Mutational analysis of an antibody Fv modelled against a DsrE family protein

Target, a DsrE family protein from a Nitrospirota bacterium: MKNILLVIDGPPDGKTAEKLRMGVGLTLDDGNKVSALLIDEGVFTASGLAREDRPDRPAWYEIDKHLEIFGDLNIDLIAHEPSVRGRDLRLDRFGIRLAVDKEVSLLLENADIVIT

Starting Fv: VH: DVQLQESGPSLVKPSQTLSLTCSVTGDSISYEVSSWIRKFPGNRLEYMGYVRSSGNAYYNPSLKSRISITRDTSKNQYYLDLNSVTTEDTATYYCANYNLYYWGQGTLVTVSA VL: DIVLTQSPATLSVTPGNSVSLSCRASQSILISLHWYQQKSHESPRLLIKAAEILESGIPSRFSGSGSGTDFTLSINSVETEDFGMYFCQQNFFKPWTFGGGTKLEIK

The site spans a helical patch carrying Glu68 and Asp72, the stretch from Arg90 to Leu98, and the surface from Val100 to Asn110. Initially the heavy chain engages the first two regions, while the light chain mainly covers the third. Fv residues are labelled heavy or light and numbered sequentially along each chain; unlabelled residues belong to the target.

All structures and effects on binding are computed, not measured. Each mutant is built on and compared with the baseline, the best design so far, and is discarded unless it replaces that baseline.

Light p.Lys49Gly/p.Ala50Ser is predicted to weaken binding. Glycine gives up the salt bridge from framework residue light Lys49 to Glu81, while light Ser50 only grazes Glu103. The pose shifts and heavy Arg52 leaves Gly71 and Phe94, suggesting that the lysine helps position the Fv despite the like charge of nearby Arg85.

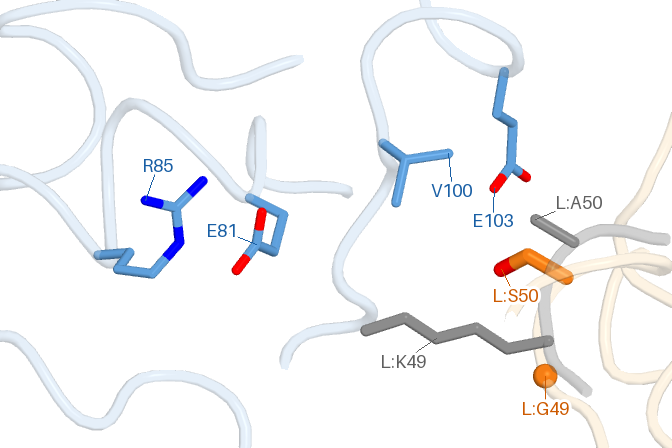
Light p.Lys49Gly/p.Ala50Ser near Glu81, Arg85, Val100 and Glu103, with old side chains gray, new ones orange and target residues blue. Only one of the repeated predictions is pictured each time, with dashes for its possible hydrogen bonds; the text follows the consensus of the predictions, so the two can differ.

Heavy p.Ser34Trp/p.Tyr98Phe is predicted to strengthen binding and becomes the baseline. In CDR-H3, heavy Phe98 still packs against Gly95 and Ile96 but lacks the hydroxyl that bonded to the Gly95 backbone. Heavy position 34 makes no stable target contact before or after. Heavy Tyr31 gains packing on Arg90, but hydrogen bonds disappear elsewhere, so the contacts do not readily explain the gain.

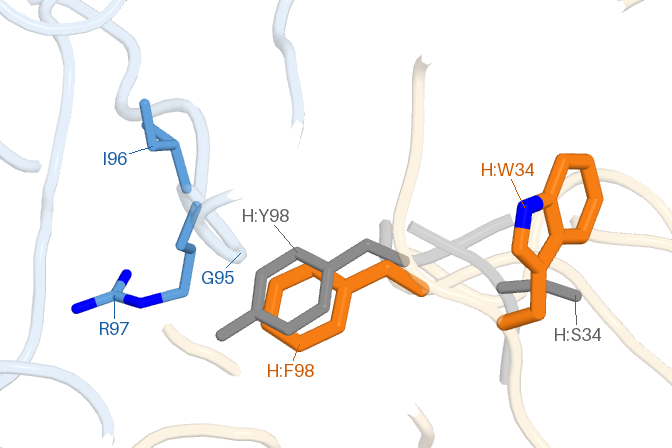
Heavy p.Ser34Trp/p.Tyr98Phe with Gly95, Ile96 and Arg97.

Heavy p.Tyr31Ile/p.Ser53Val leaves predicted affinity essentially unchanged, and the baseline stands. Heavy Ile31 only brushes Arg90, where tyrosine packed, and heavy Val53 keeps the packing on Arg93 without serine's hydrogen bond to its backbone. A new salt bridge from heavy Glu32 to Arg90 may compensate.

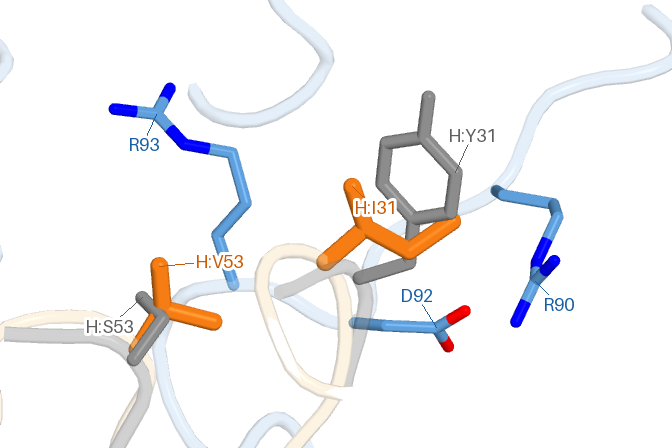
Heavy p.Tyr31Ile/p.Ser53Val with Arg90, Asp92 and Arg93.

With heavy p.Tyr58Ile/p.Phe98Leu and light p.Leu30Ile/p.Ala50Gly, predicted affinity decreases sharply, and no reliable pose emerges. In the baseline, heavy Phe98 rests on Gly95 and Ile96, and light Leu30 of CDR-L1 on Leu106, Leu107 and Asn110; the other two positions are peripheral. These contacts may depend on shape as well as hydrophobicity, though no single mutation can be blamed.

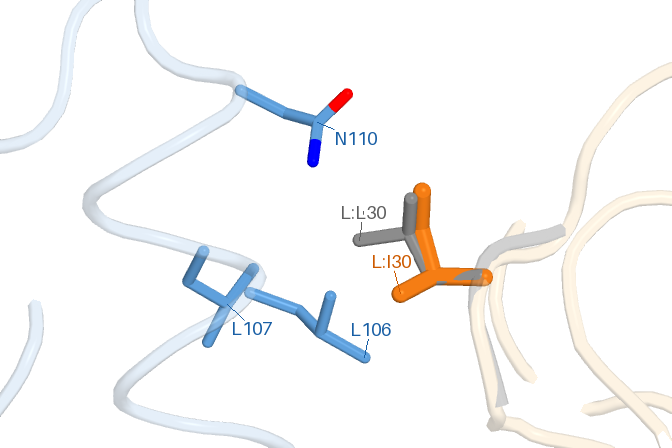
Light p.Leu30Ile, laid onto the baseline pose, with Leu106, Leu107 and Asn110.

Heavy p.Arg52Asn/p.Ser54Glu, in CDR-H2, is predicted to weaken binding greatly. Heavy Arg52 forms salt bridges with Glu68 and Asp72, whereas asparagine makes no lasting contact. Heavy Glu54 loses serine's hydrogen bond to Glu68 and merely grazes Leu49. Removing a positive charge and adding a negative one probably suits this acidic patch poorly.

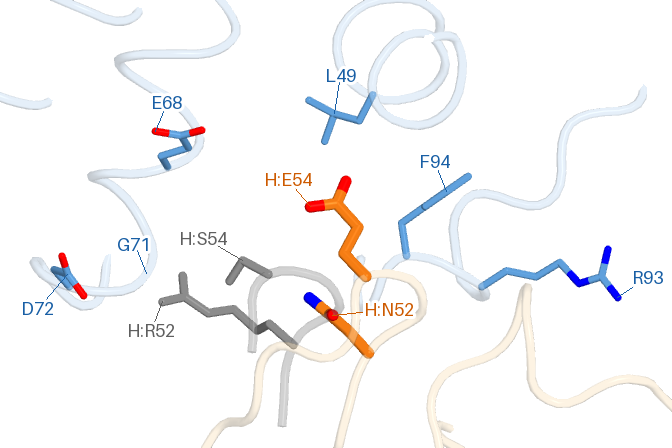
Heavy p.Arg52Asn/p.Ser54Glu with Glu68, Gly71, Asp72 and neighbouring residues.

Heavy p.Glu32Gly with light p.Phe93Gln increases predicted affinity and is adopted as the baseline. Heavy position 32, in CDR-H1, lies at the edge of contact with Asp92 in both designs, so removing its carboxylate may relieve repulsion. Light Gln93 gives up phenylalanine's packing on Lys33, which appears dispensable, and heavy Arg52 regains contact with Phe94.

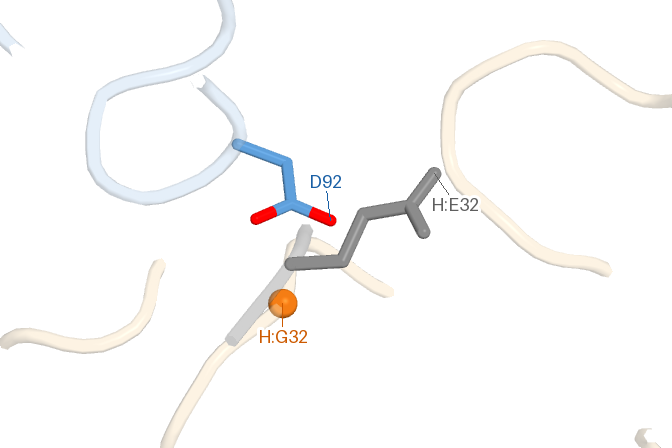
Heavy p.Glu32Gly beside Asp92.

Heavy p.Ser53Glu with light p.Ile31Trp/p.Lys49Asn/p.Asn91Tyr is predicted to weaken binding severely. The complex cannot be modelled with confidence, so only the old contacts are known: heavy Ser53 with Arg93, light Ile31 with Lys102, Glu103 and Leu106, light Lys49 with Glu81, and light Asn91 with Arg97. Crowding by the aromatic rings and loss of the lysine's charge are both plausible causes.

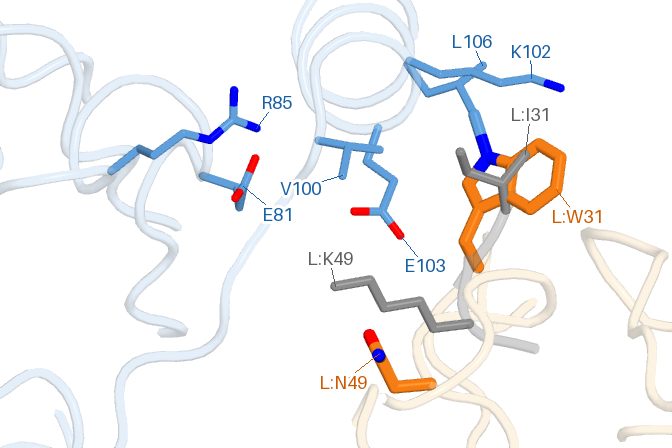
Light p.Ile31Trp/p.Lys49Asn with Glu81, Lys102, Glu103, Leu106 and neighbouring residues.

For heavy p.Gly32Pro/p.Tyr58Phe with light p.Ile31Leu/p.Glu52Gln, predicted affinity decreases steeply and the pose is uncertain. Light Gln52 lacks the charge behind the CDR-L2 salt bridge to Lys102, and leucine reshapes the adjacent packing of light Ile31. Proline may constrain CDR-H1 near Asp92, while heavy Tyr58, which rests on Asn74, loses its hydroxyl. These effects cannot be separated.

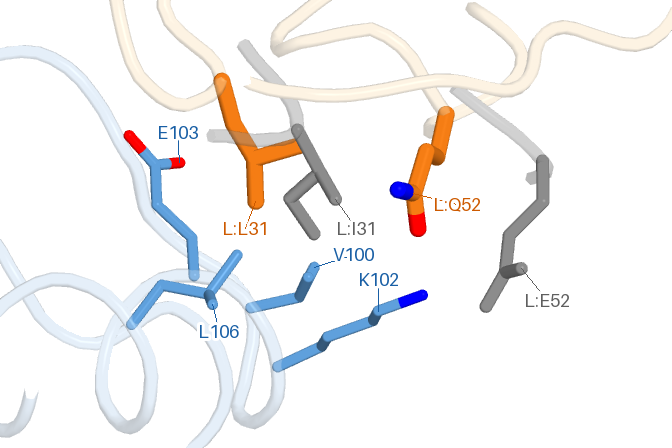
Light p.Ile31Leu/p.Glu52Gln with Val100, Lys102, Glu103 and Leu106.

Heavy p.Tyr31Asp/p.Val33Thr/p.Asn99Tyr with light p.Ser32Ala is predicted to strengthen binding and gives a new baseline. Heavy Asn99 had no stable contact; tyrosine hydrogen-bonds to the Asp92 and Ile96 backbones and packs against Asp92, Arg97 and Leu98. Heavy Thr33 engages the Asp92 backbone through its hydroxyl and its own main chain, where valine made only glancing contact. Heavy Asp31 keeps the packing on Arg90 and adds a backbone hydrogen bond. Together, these additions seem to outweigh the hydrogen bond to Glu103 lost with light Ser32.

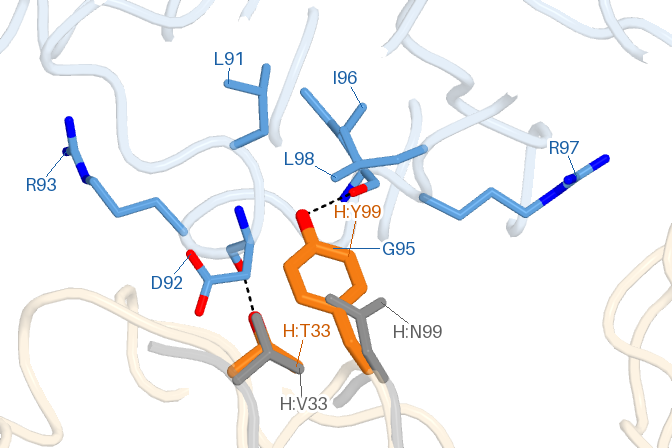
Heavy p.Val33Thr/p.Asn99Tyr with Asp92, Ile96, Arg97, Leu98 and neighbouring residues.

Heavy p.Ser53Asp with light p.Leu30Asn lowers predicted affinity. Heavy Asp53 trades a main-chain hydrogen bond with Arg93 for a salt bridge, but neighbouring heavy Arg52 loses its bridges to Glu68 and Asp72. Light Asn30 touches Glu103 and Leu106 while releasing Leu107 and Asn110, consistent with a polar amide suiting this leucine-rich surface poorly.

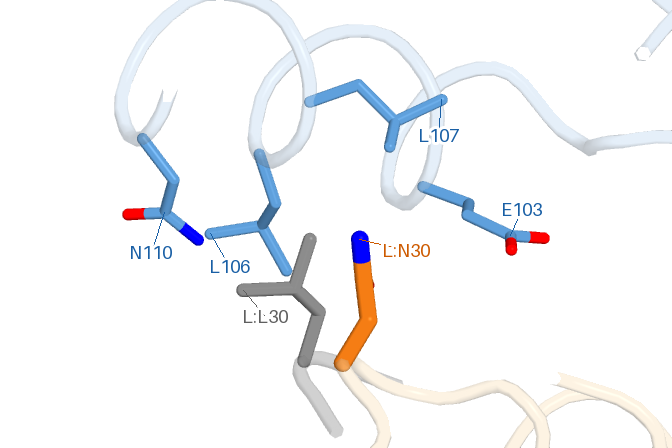
Light p.Leu30Asn with Glu103, Leu106, Leu107 and Asn110.

Heavy p.Thr33Tyr with light p.Asn91Glu is predicted to weaken binding markedly, and yields no dependable pose. Heavy Thr33 sits against the Asp92 backbone, where a large ring may not fit. In CDR-L3, the backbone of light Asn91 bonds to Arg97; a glutamate might be expected to complement that arginine, but does not rescue this mutant.

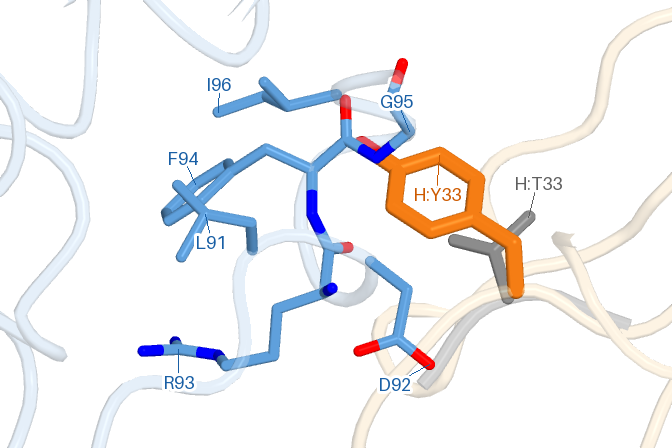
Heavy p.Thr33Tyr, laid onto the baseline pose, with Leu91 through Ile96.

Predicted affinity decreases drastically with heavy p.Arg52Tyr and light p.Ala32Trp, and the binding mode is unresolved. Tyrosine cannot reproduce the salt bridges of heavy Arg52 to Glu68 and Asp72. Light Ala32 lies just within reach of Arg97 and Glu103, and tryptophan may overfill that gap.

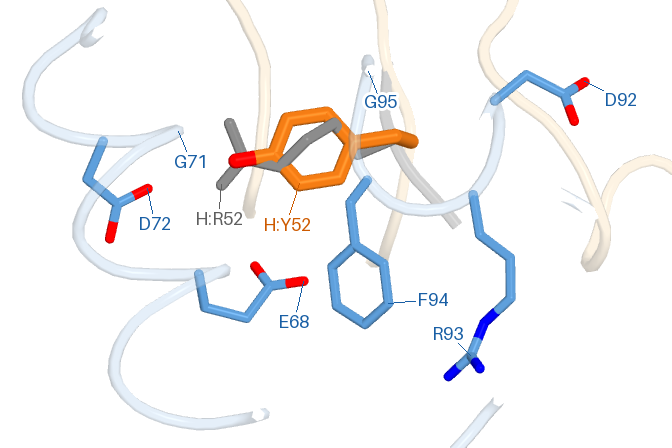
Heavy p.Arg52Tyr, laid onto the baseline pose, with Glu68, Gly71, Asp72 and Asp92 through Gly95.

Heavy p.Gly32Tyr/p.Tyr58Leu with light p.Ala32Arg/p.Glu52Trp is predicted to bind far more weakly, without a trustworthy pose. Bulky residues replace small ones beside Asp92 and Arg97, suggesting crowding. The mutant also removes the ring of heavy Tyr58 from Asn74 and the charge of light Glu52 from Lys102, so the cause remains ambiguous.

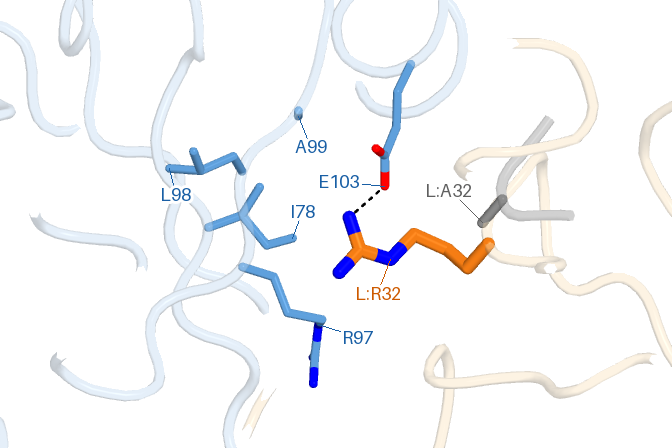
Light p.Ala32Arg with Ile78, Arg97, Leu98, Ala99 and Glu103.

Heavy p.Tyr99Gln with light p.Ile53Trp is predicted to weaken binding. Heavy Gln99 retains the hydrogen bond to the Ile96 backbone but loses the one to Asp92 and all of tyrosine's packing, and heavy Asp31 releases Arg90. Light Trp53 contacts Val100 just as isoleucine does, making the missing tyrosine ring the likelier cause.

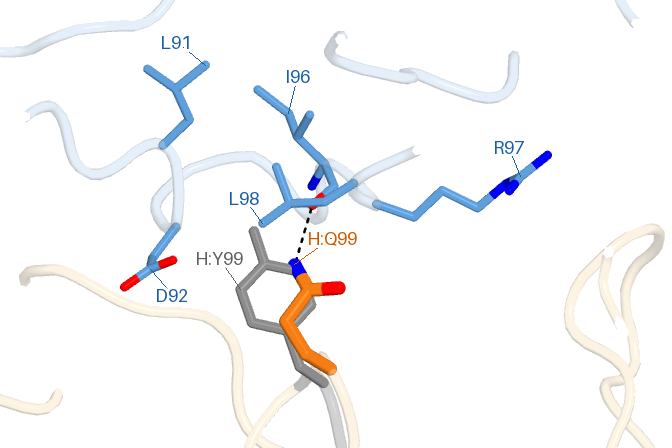
Heavy p.Tyr99Gln with Leu91, Asp92, Ile96, Arg97 and Leu98.

With heavy p.Asp31Trp/p.Arg52His, predicted affinity decreases. Heavy Trp31 keeps the backbone hydrogen bond to Arg90 but not the packing. Heavy His52, shorter and largely neutral, bonds to the Arg93 and Phe94 backbones instead of bridging to Glu68 and Asp72. Heavy Ser54 and Asn56 also lose Glu68, and heavy Tyr58 leaves Asn74, suggesting that arginine anchors the whole loop.

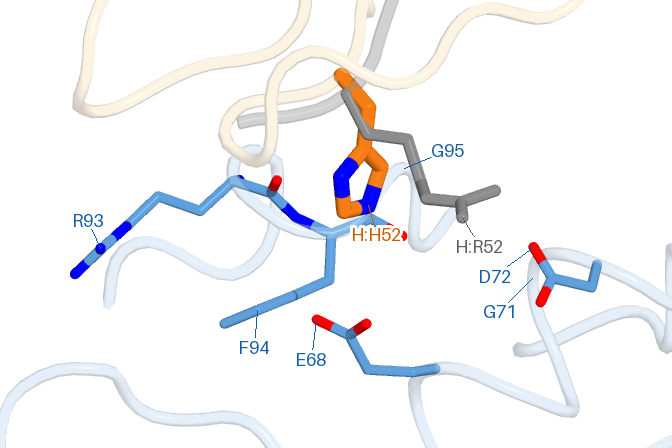
Heavy p.Arg52His with Glu68, Gly71, Asp72 and Arg93 through Gly95.

Heavy p.Gly32Arg/p.Phe98Tyr reduces predicted affinity. Heavy Arg32 forms a salt bridge with Asp92, which glycine only grazed, and heavy Tyr98 bonds to the Gly95 backbone but loses phenylalanine's packing on Ile96 and Arg97. Heavy Asp31 swaps its backbone bond to Arg90 for a salt bridge, and light Asn91 releases Arg97. The added polar contacts apparently do not repay the disturbed fit.

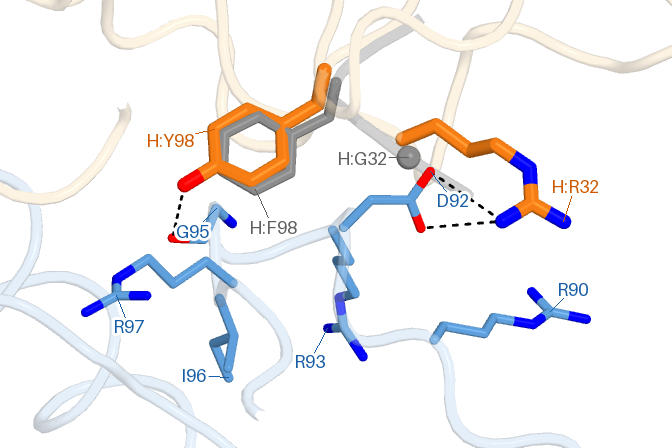
Heavy p.Gly32Arg/p.Phe98Tyr with Arg90, Asp92, Arg93 and Gly95 through Arg97.

Heavy p.Asn56Lys with light p.Leu30Gln is predicted to weaken binding. Heavy Lys56 exchanges a hydrogen bond with Glu68 for a salt bridge with Asp72. Light Gln30 keeps only Leu106, abandoning Leu107 and Asn110, and light Asn91 loses its bond to Arg97. As with asparagine at light position 30, reduced hydrophobic packing is a reasonable explanation.

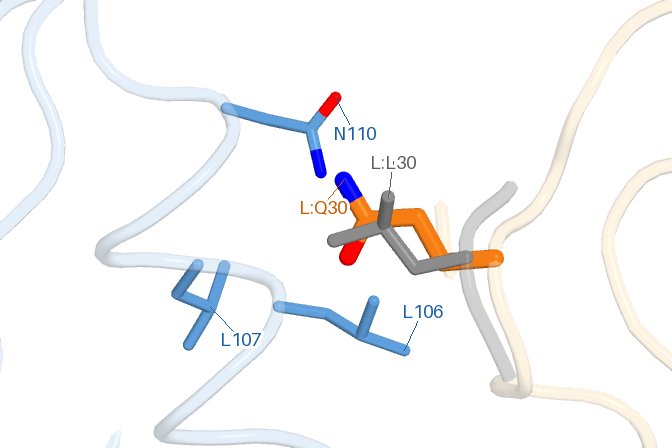
Light p.Leu30Gln with Leu106, Leu107 and Asn110.

Heavy p.Phe98Tyr with light p.Ile31Ser/p.Glu52Leu/p.Phe92Ser causes a large decrease in predicted affinity. Heavy Tyr98 again trades packing on Ile96 and Arg97 for a bond to Gly95. Light Ser31 is too small to replace isoleucine against Lys102, Glu103 and Leu106, light Leu52 forfeits the Lys102 salt bridge, and light Ser92 loses marginal contacts around Arg97. The losses probably accumulate.

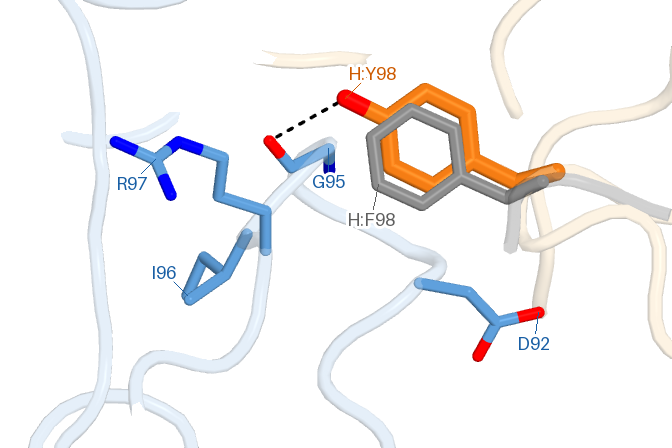
Heavy p.Phe98Tyr with Asp92, Gly95, Ile96 and Arg97.

The best design carries heavy p.Tyr31Asp/p.Glu32Gly/p.Val33Thr/p.Ser34Trp/p.Tyr98Phe/p.Asn99Tyr and light p.Ser32Ala/p.Phe93Gln. Its interface is modelled with confidence, and it is predicted to bind far more strongly than the starting Fv.

Final Fv: VH: DVQLQESGPSLVKPSQTLSLTCSVTGDSISDGTWSWIRKFPGNRLEYMGYVRSSGNAYYNPSLKSRISITRDTSKNQYYLDLNSVTTEDTATYYCANFYLYYWGQGTLVTVSA VL: DIVLTQSPATLSVTPGNSVSLSCRASQSILIALHWYQQKSHESPRLLIKAAEILESGIPSRFSGSGSGTDFTLSINSVETEDFGMYFCQQNFQKPWTFGGGTKLEIK

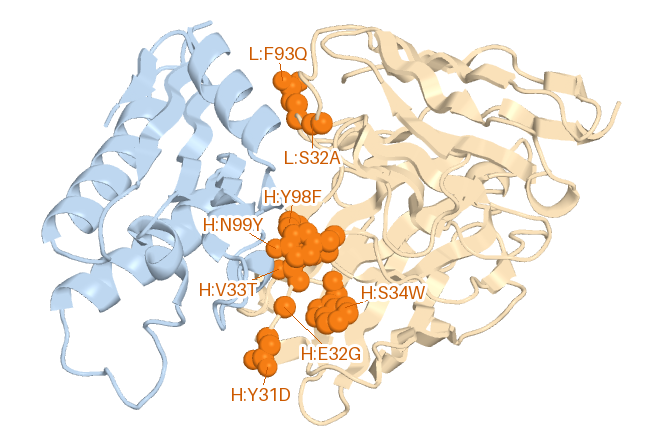
The final complex, with the target pale blue, the Fv pale orange and side chains that differ from the start as orange spheres.

Because mutations always come in combination, preferences at single positions are inferences. The predictions favor a binder that hydrogen-bonds to the backbone from Asp92 to Ile96, using small polar residues at heavy Thr33 and Ser53 and the hydroxyl of heavy Tyr99, whose ring packs alongside that of heavy Phe98. Heavy Asp27 and Asp31 engage Arg90 at the edge. The acidic Glu68 and Asp72 call for the long, positive heavy Arg52, supported by neutral hydrogen bonding from heavy Ser54 and Asn56. On the other flank, the models favor hydrophobic light Leu30 and Ile31 against the Leu106 helix, positive light Lys49 opposite Glu81, and negative light Glu52 opposite Lys102.

The predictions argue against bulky residues at heavy positions 32 and 33 or light position 32, polar replacements for light Leu30 and Ile31, and any tested substitute for heavy Arg52. They also disfavor new salt bridges that come at the expense of established packing and backbone hydrogen bonds.